# Shaping a minibinder against a glyoxalase-family protein

A tryptophan in a loop marks one side of this binding site, which otherwise lies mostly across β-strands. The target is a glyoxalase/fosfomycin resistance/dioxygenase domain-containing protein from Alphaproteobacteria, and the design is a 72-residue minibinder. All structures and binding effects here are computed predictions, not laboratory measurements.

Target sequence: MKKWIGILLSAGAIVGCSTSIAPAVTESVVVEAPDANTQKFPTDLRRVSLIVDDIDESLKLYRDVLEFEVNYDAMVTMSGVALPAGEPGAQARLVLISSNDSWVGWIGLLQWIDPPLERNFAPDRMGIGDAILVFNTEKVDEHCEAAARLPGIKVTTEASNTTYPARGDGDPIVVRTCYLFDRDGYFMELNKVLDRDSYNEY

Starting binder sequence: GVNVAEMDPDEAQEVVNELVAKGGLQIDPDDPLAREVAAQVRELLASDDPELRAKAKKLADVLFQFGLRVDR

Folding the sequences together gives this model.
Amino acid sequence: MKKWIGILLSAGAIVGCSTSIAPAVTESVVVEAPDANTQKFPTDLRRVSLIVDDIDESLKLYRDVLEFEVNYDAMVTMSGVALPAGEPGAQARLVLISSNDSWVGWIGLLQWIDPPLERNFAPDRMGIGDAILVFNTEKVDEHCEAAARLPGIKVTTEASNTTYPARGDGDPIVVRTCYLFDRDGYFMELNKVLDRDSYNEY
Amino acid sequence: GVNVAEMDPDEAQEVVNELVAKGGLQIDPDDPLAREVAAQVRELLASDDPELRAKAKKLADVLFQFGLRVDR
Repeated sequence: MKKWIGILLSAGAIVGCSTSIAPAVTESVVVEAPDANTQKFPTDLRRVSLIVDDIDESLKLYRDVLEFEVNYDAMVTMSGVALPAGEPGAQARLVLISSNDSWVGWIGLLQWIDPPLERNFAPDRMGIGDAILVFNTEKVDEHCEAAARLPGIKVTTEASNTTYPARGDGDPIVVRTCYLFDRDGYFMELNKVLDRDSYNEY
Repeated sequence: GVNVAEMDPDEAQEVVNELVAKGGLQIDPDDPLAREVAAQVRELLASDDPELRAKAKKLADVLFQFGLRVDR
């Protein structure tokens, strides 16, 4: 097996060299905590990548208000082959952010730096081909109000409650929501399903 | 390859950045450099230093986003 008996003779035996249980082991397993899906499906939406005109301004919303964590931030050279945008050889910045899950729900922020991509207009309406991003947040009001103070953010519906009828004889579902366009025109809903104890806190 | 197998997290990050740029926002898992950085990240994940383990976890998650599995 191992020849560390000589070490024992000249130095104290290493007691399991730290069977010390690092707390990090517990944190790295947190990803498996929710049993939200008892049926295994073959496809996950791992990441949505947003093409933006200024990552630092976008991070004011996604990192600073919505409390996502930046995990990657680097310059890349775009081939022009995989993504049908910009010119081959363009310099771009890619930022990846995440929140609670290490596998799904990541956001990419991608900005062409040199040469930059042209914007045709700043949308204040949605159309076919647009996406709607739905964020669950425990802090709908705080996040909505903070987002509204950022330059270029357009809150279209301030935080408010919507009541949905129960299915069958269950209780109605009350949802706290806020709707906004980010500075690049991506539309999103900040969302929390309220429990009964929370119905009147707002 | 690199004969010296040790990279700190900042050096590993630079290798990841280069792999992503080379592959056009993907990492070729058969690239020898990709194998080397995966081995270094696995070693850092086993470190006794909790700060190094935390940084290695972030790198492993980033590598996975580009299609290179290290710890799963």

The binder makes most of its initial contacts through helix 3, which meets the target's Arg46, Arg47, Tyr72, Trp103 and Trp106, among others. Helix 1 and the following loop lie against the target strand running from Ala74 to Met78. Each trial makes one mutation in the reference, meaning the best design so far.

## Trial 1: Ala21Glu

What's the verdict on Ala21Glu? Favourable: predicted binding improves.

In helix 1, alanine only grazes the target's Val76 and Thr77. Glutamate reaches further and hydrogen-bonds to both the backbone and the side chain of Thr77. The binder also shifts, bringing its Gln13, Val16 and Asn17 onto the target's Tyr72 and Asp73 while giving up packing on Ala74 and Asn71. The gain may reflect both the new bonds and this reseating. Glu21 is carried forward.

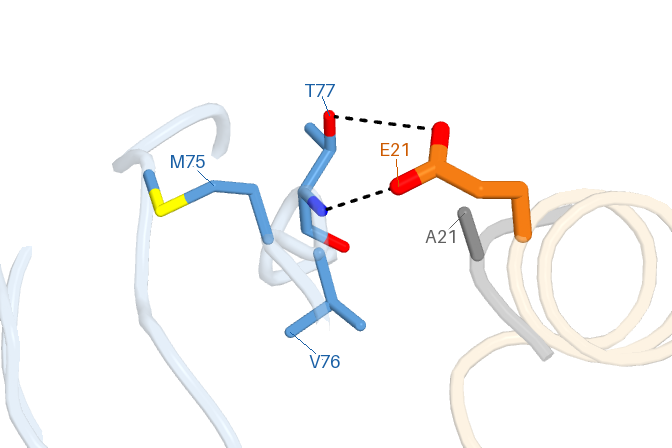
Ala21Glu beside the target's Met75, Val76 and Thr77, with the old side chain gray, the new one orange and target residues blue. Here and below, any dashes link polar atoms that lie close in one sampled model; the description keeps to bonds found in a majority of the models.

## Trial 2: Asp61Met

Does the Asp61Met variant retain less affinity than the reference? No, it is predicted to hold much more.

The helix 3 aspartate lies against the target's Ser102 and Trp106. Methionine keeps both contacts and adds Trp103, and a flexible, nonpolar chain plausibly suits these indole rings better than a carboxylate does. As the pose adjusts, the binder's Ala60 also meets Trp103, and its Gln65 gains hydrogen bonds to the target's Arg46 and Trp103 backbone. Met61 joins the reference.

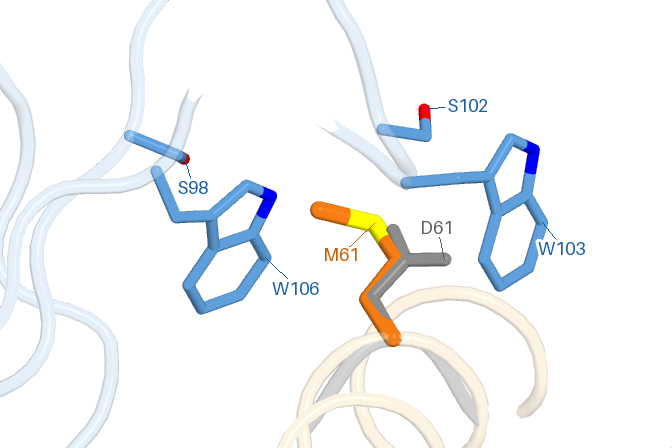
Asp61Met with the target's Ser102, Trp103 and Trp106, the old binder laid onto the new pose.

## Trial 3: Lys58Arg

What is the expected outcome of Lys58Arg? Probably unchanged binding.

In the current reference, this helix 3 lysine hardly reaches the target's Glu69. Arginine forms a salt bridge with it in a shifted pose, but the cost of shedding water may offset the attraction. Lys58 stays.

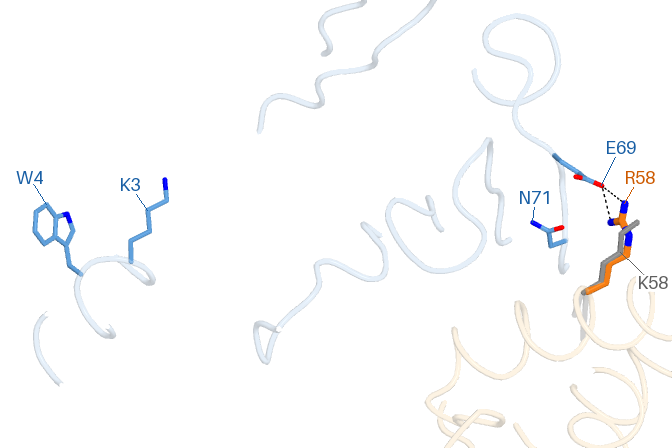
Lys58Arg near the target's Lys3, Trp4, Glu69 and Asn71.

## Trial 4: Asp10Gln

Would swapping the reference for the Asp10Gln variant improve the binder? No, it is modelled as a lateral change.

The helix 1 aspartate brushes the target's Lys2, while glutamine finds no lasting partner. The pose moves and the binder's Glu21 recovers a hydrogen bond to the target's Thr77, without evident benefit. Asp10 remains.

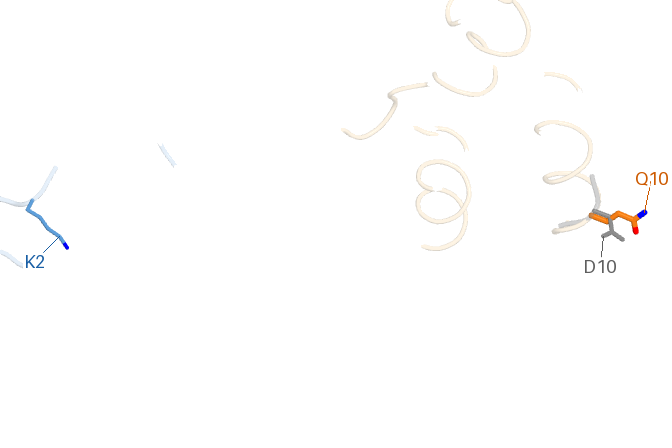
Asp10Gln beside the target's Lys2.

## Trial 5: Lys55Phe

True or false: with Lys55Phe, the design binds less well than the reference? False; it is predicted to bind just as well.

This helix 3 lysine has no stable contact, whereas phenylalanine rests on the target's Leu8. In the accompanying shift, the binder's Asp71 leaves the target's Trp103, so one contact may simply replace another. The mutation is set aside.

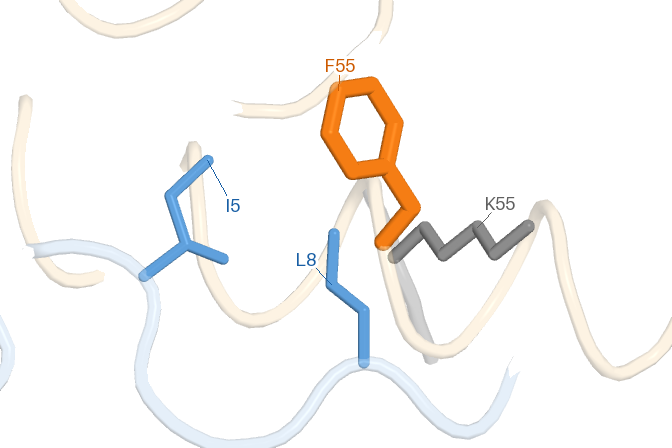
Lys55Phe with the target's Ile5 and Leu8, the old binder laid onto the new pose.

## Trial 6: Phe66Asp

What's the verdict on Phe66Asp? Strongly unfavourable, with far weaker predicted binding.

From helix 3, phenylalanine nestles against the target's Tyr72, Leu94 and Leu96. Aspartate probably leaves this hydrophobic patch uncovered and brings a charge to it. The variant cannot be placed reliably on the target, so that explanation rests on the old contacts alone. Phe66 is kept.

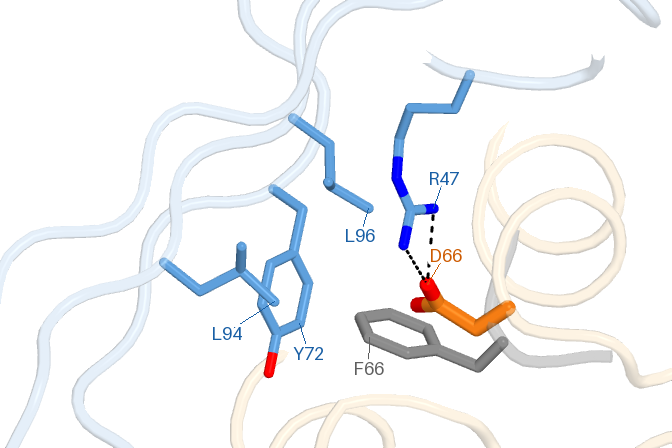
Phe66Asp with the target's Arg47, Tyr72, Leu94 and Leu96.

## Trial 7: Pro9Glu

Does the Pro9Glu variant retain less affinity than the reference? No, its computed affinity is about the same.

Proline in helix 1 leans on the target's Ile5. With glutamate the binder shifts and that contact disappears, which suggests that it contributes little. The reference is unchanged.

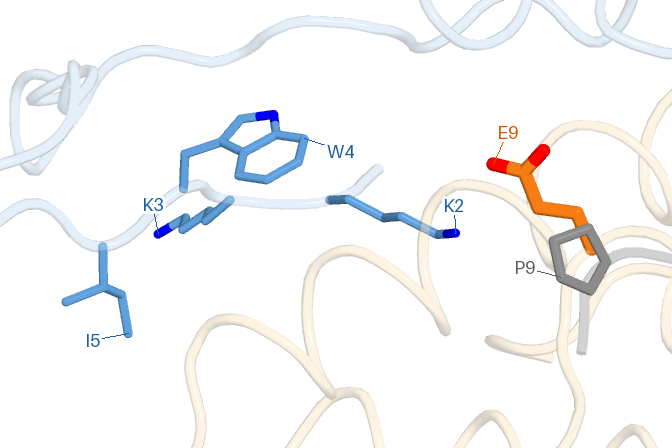
Pro9Glu near the target's Lys2, Lys3, Trp4 and Ile5.

## Trial 8: Lys57Leu

What is the expected outcome of Lys57Leu? Binding probably stays level.

The helix 3 lysine hydrogen-bonds to the target's Ser102. Leucine cannot, and in an altered pose it lies against neighbouring Trp103 instead. The polar and nonpolar contacts seem to be of similar worth, and Lys57 stays.

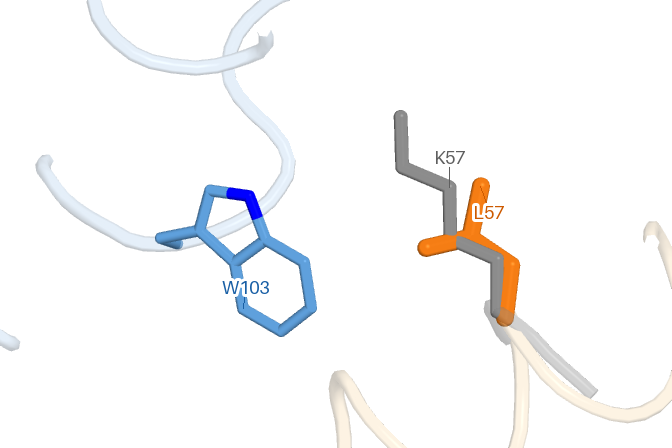
Lys57Leu beside the target's Trp103, the old binder laid onto the new pose.

## Trial 9: Met61Gln

Would adopting Met61Gln improve on the reference? No, it is a predicted setback.

Glutamine touches the same target residues as methionine: Ser102, Trp103 and Trp106. The two side chains are similar in length, so the polar amide is probably a poorer partner for the rings. The pose also shifts, separating the binder's Lys57 from its hydrogen bond with Ser102, and its Val62 from the target's Asn71. Met61 is retained.

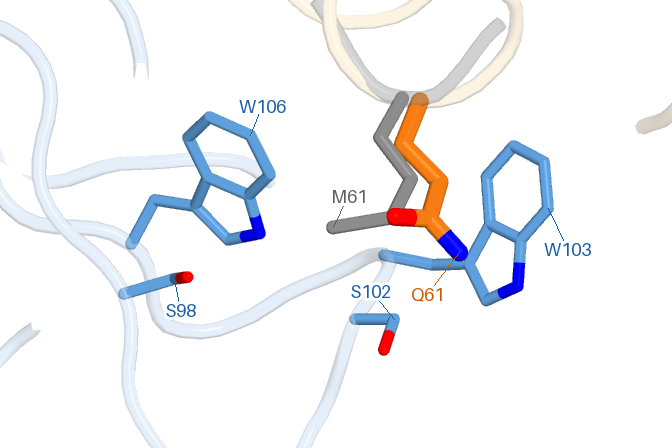
Met61Gln with the target's Ser98, Ser102, Trp103 and Trp106.

## Trial 10: Asn17Thr

True or false: Asn17Thr weakens binding relative to the reference? False; modelled binding is now better.

Both residues hydrogen-bond from helix 1 to the target's Tyr72. The binder shifts and its Glu21 regains a hydrogen bond to the target's Thr77, but the same bond brings no benefit in trial 4. The contacts therefore do not clearly explain the gain. Thr17 is carried forward.

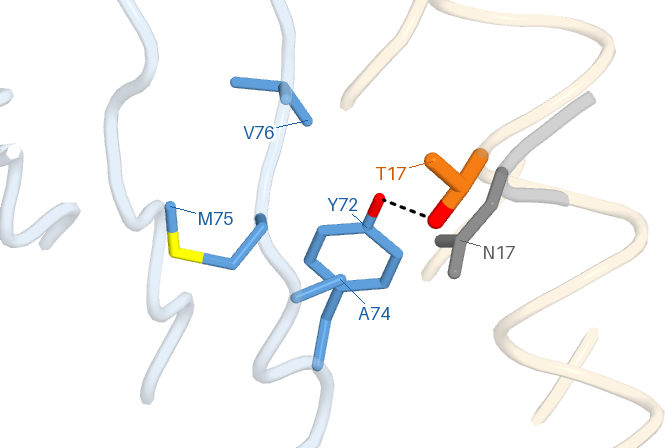
Asn17Thr near the target's Tyr72, Ala74, Met75 and Val76.

## Trial 11: Gln65Tyr

What's the verdict on Gln65Tyr? Very unfavourable: predicted binding falls sharply.

This helix 3 glutamine hydrogen-bonds through its backbone to the target's Arg46 and Arg47, and through its side chain to Arg47 and the Trp103 backbone. It also fits against Arg46, Leu96 and Trp106. A bulky tyrosine likely cannot reproduce this network, although the variant yields no trustworthy pose to inspect. Gln65 stays.

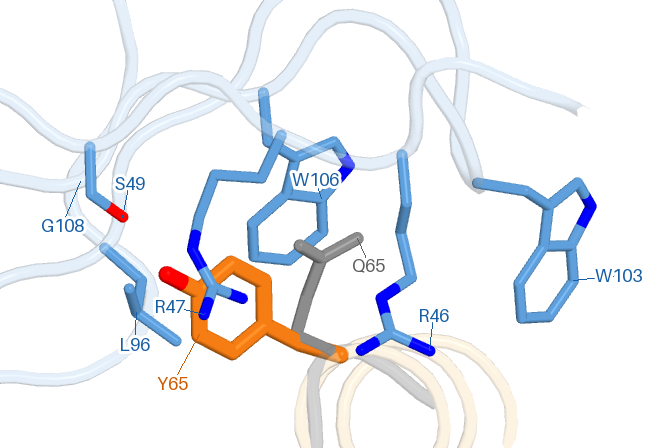
Gln65Tyr among the target's Arg46, Arg47, Leu96, Trp103 and Trp106, the variant laid onto the earlier design's pose.

## Trial 12: Glu21Asp

Does the Glu21Asp variant hold less affinity than the reference? No, it is expected to hold about the same.

The shorter aspartate keeps the hydrogen bond to the backbone of the target's Thr77 and loses the one to its side chain. The backbone bond may thus be the more useful of the two. Glu21 remains.

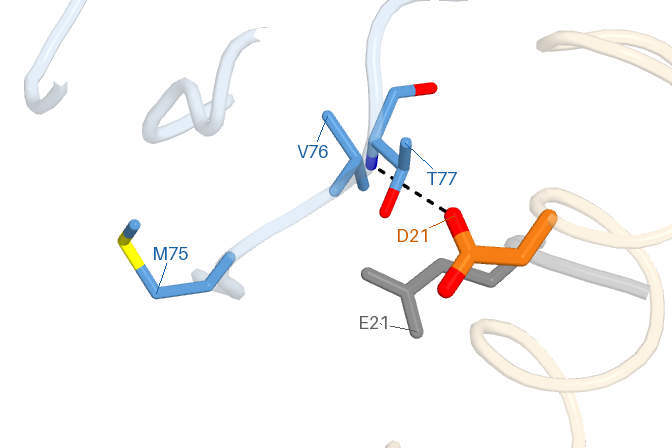
Glu21Asp beside the target's Met75, Val76 and Thr77.

## Trial 13: Lys58Ile

What outcome is expected from Lys58Ile? Probably no change in binding.

In this reference, lysine forms a salt bridge with the target's Glu69. Isoleucine trades it for packing on the target's Trp4 and Ile7. The shifted binder also sets Ala12, Glu21 and Leu25 against the target's Trp4, Val76 and Leu83, respectively. These added contacts bring no net advantage, and the mutation is dropped.

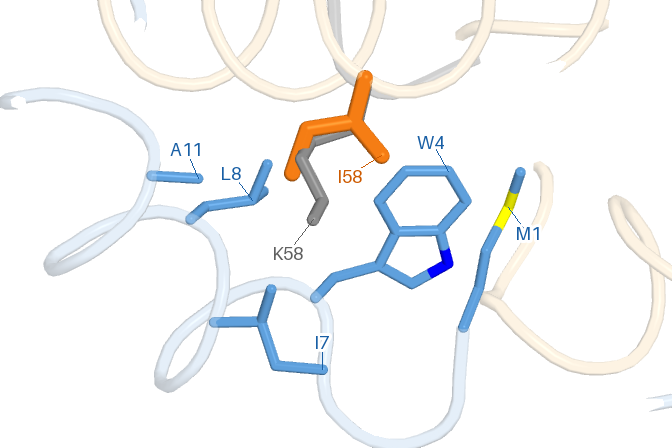
Lys58Ile with the target's Trp4, Ile7 and Leu8, the old binder laid onto the new pose.

## Trial 14: Lys58Arg

Would Lys58Arg improve the reference now that it carries Thr17? No, the prediction is a sideways move.

This time the pose shifts and arginine has no settled partner, so the bridge to the target's Glu69 is lost, while the binder's Glu21 meets the target's Val76. Alongside trials 3 and 13, this suggests that the bridge matters little. Lys58 is kept.

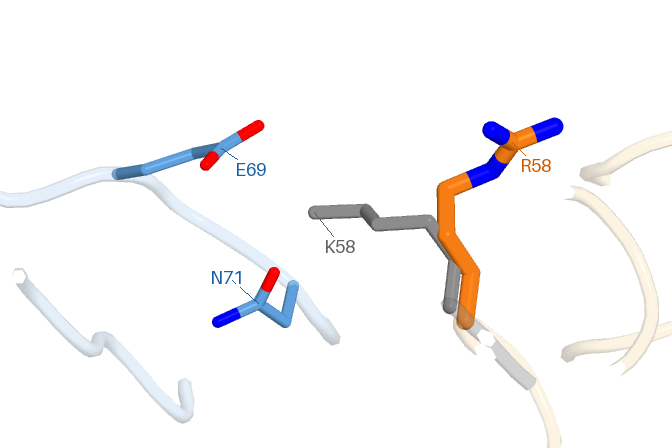
Lys58Arg near the target's Glu69 and Asn71.

## Trial 15: Met61Gly

True or false: with Met61Gly, the design no longer binds as well as the reference? True, it is predicted to bind less well.

Lacking a side chain, glycine loses the target's Trp103 and only skims Ser102 and Trp106. The binder's Glu21 and Lys57 also lose hydrogen bonds, and new packing by its Gln13, Lys57 and Val62 does not compensate. Uncovered tryptophans are a likely cause, and glycine may also loosen the helix. Met61 stays.

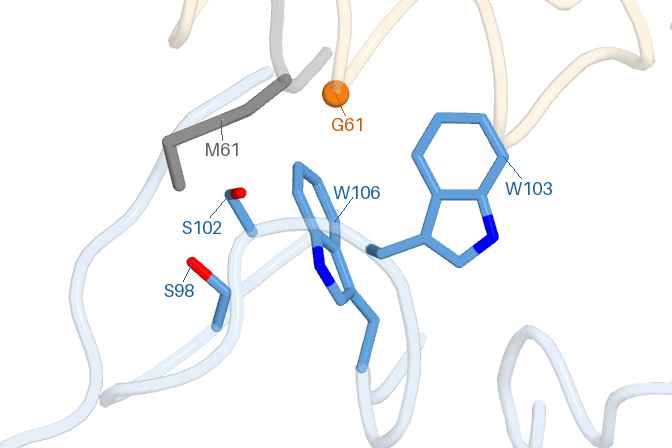
Met61Gly with the target's Ser98, Ser102, Trp103 and Trp106.

## Trial 16: Arg72Gln

What's the verdict on Arg72Gln? Neutral: computed binding is essentially unchanged.

At the binder's C-terminus, neither residue engages the target consistently, which probably explains the tolerance. The binder's Glu21 picks up contact with the target's Val76, to no clear effect. The mutation is not kept.

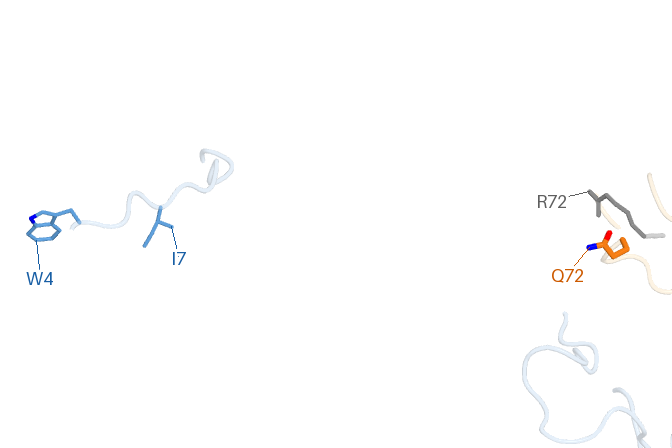
Arg72Gln shown with the target's Trp4 and Ile7.

## What this target wants from a binder

The best design carries Asn17Thr/Ala21Glu/Asp61Met. It is predicted to bind far better than the starting design, and its interface is modelled with confidence.

Final binder sequence: GVNVAEMDPDEAQEVVTELVEKGGLQIDPDDPLAREVAAQVRELLASDDPELRAKAKKLAMVLFQFGLRVDR

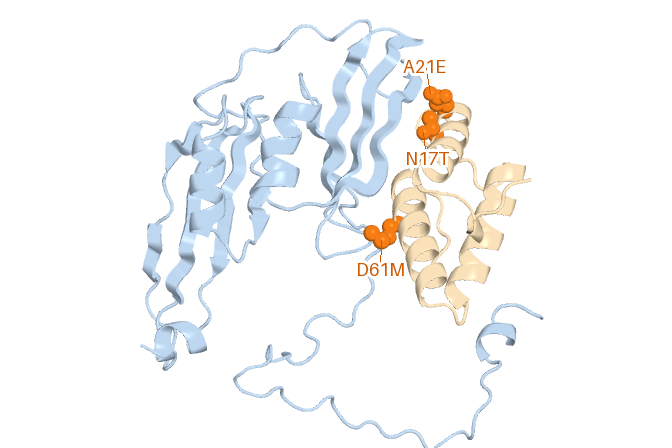
The final complex, with the target pale blue, the binder pale orange and the Asn17Thr/Ala21Glu/Asp61Met side chains as orange spheres.

The predictions favour an interface anchored by helix 3. Position 66 suits a hydrophobic ring against the target's Tyr72, Leu94 and Leu96. Position 65 suits glutamine, bonded to the target's Arg46, Arg47 and Trp103. Position 61 does best with a long, nonpolar side chain against the target's Trp103 and Trp106.

Helix 1 adds polar support, with threonine at position 17 facing the target's Tyr72 and either acidic residue at position 21 reaching the Thr77 backbone. Binder positions 9, 10, 55, 57, 58 and 72 tolerate the replacements tried, and extra contacts with the target's N-terminal segment offer no predicted gain. The changes to avoid are an acid at position 66, a bulky ring at 65, and a charged, polar or missing side chain at 61.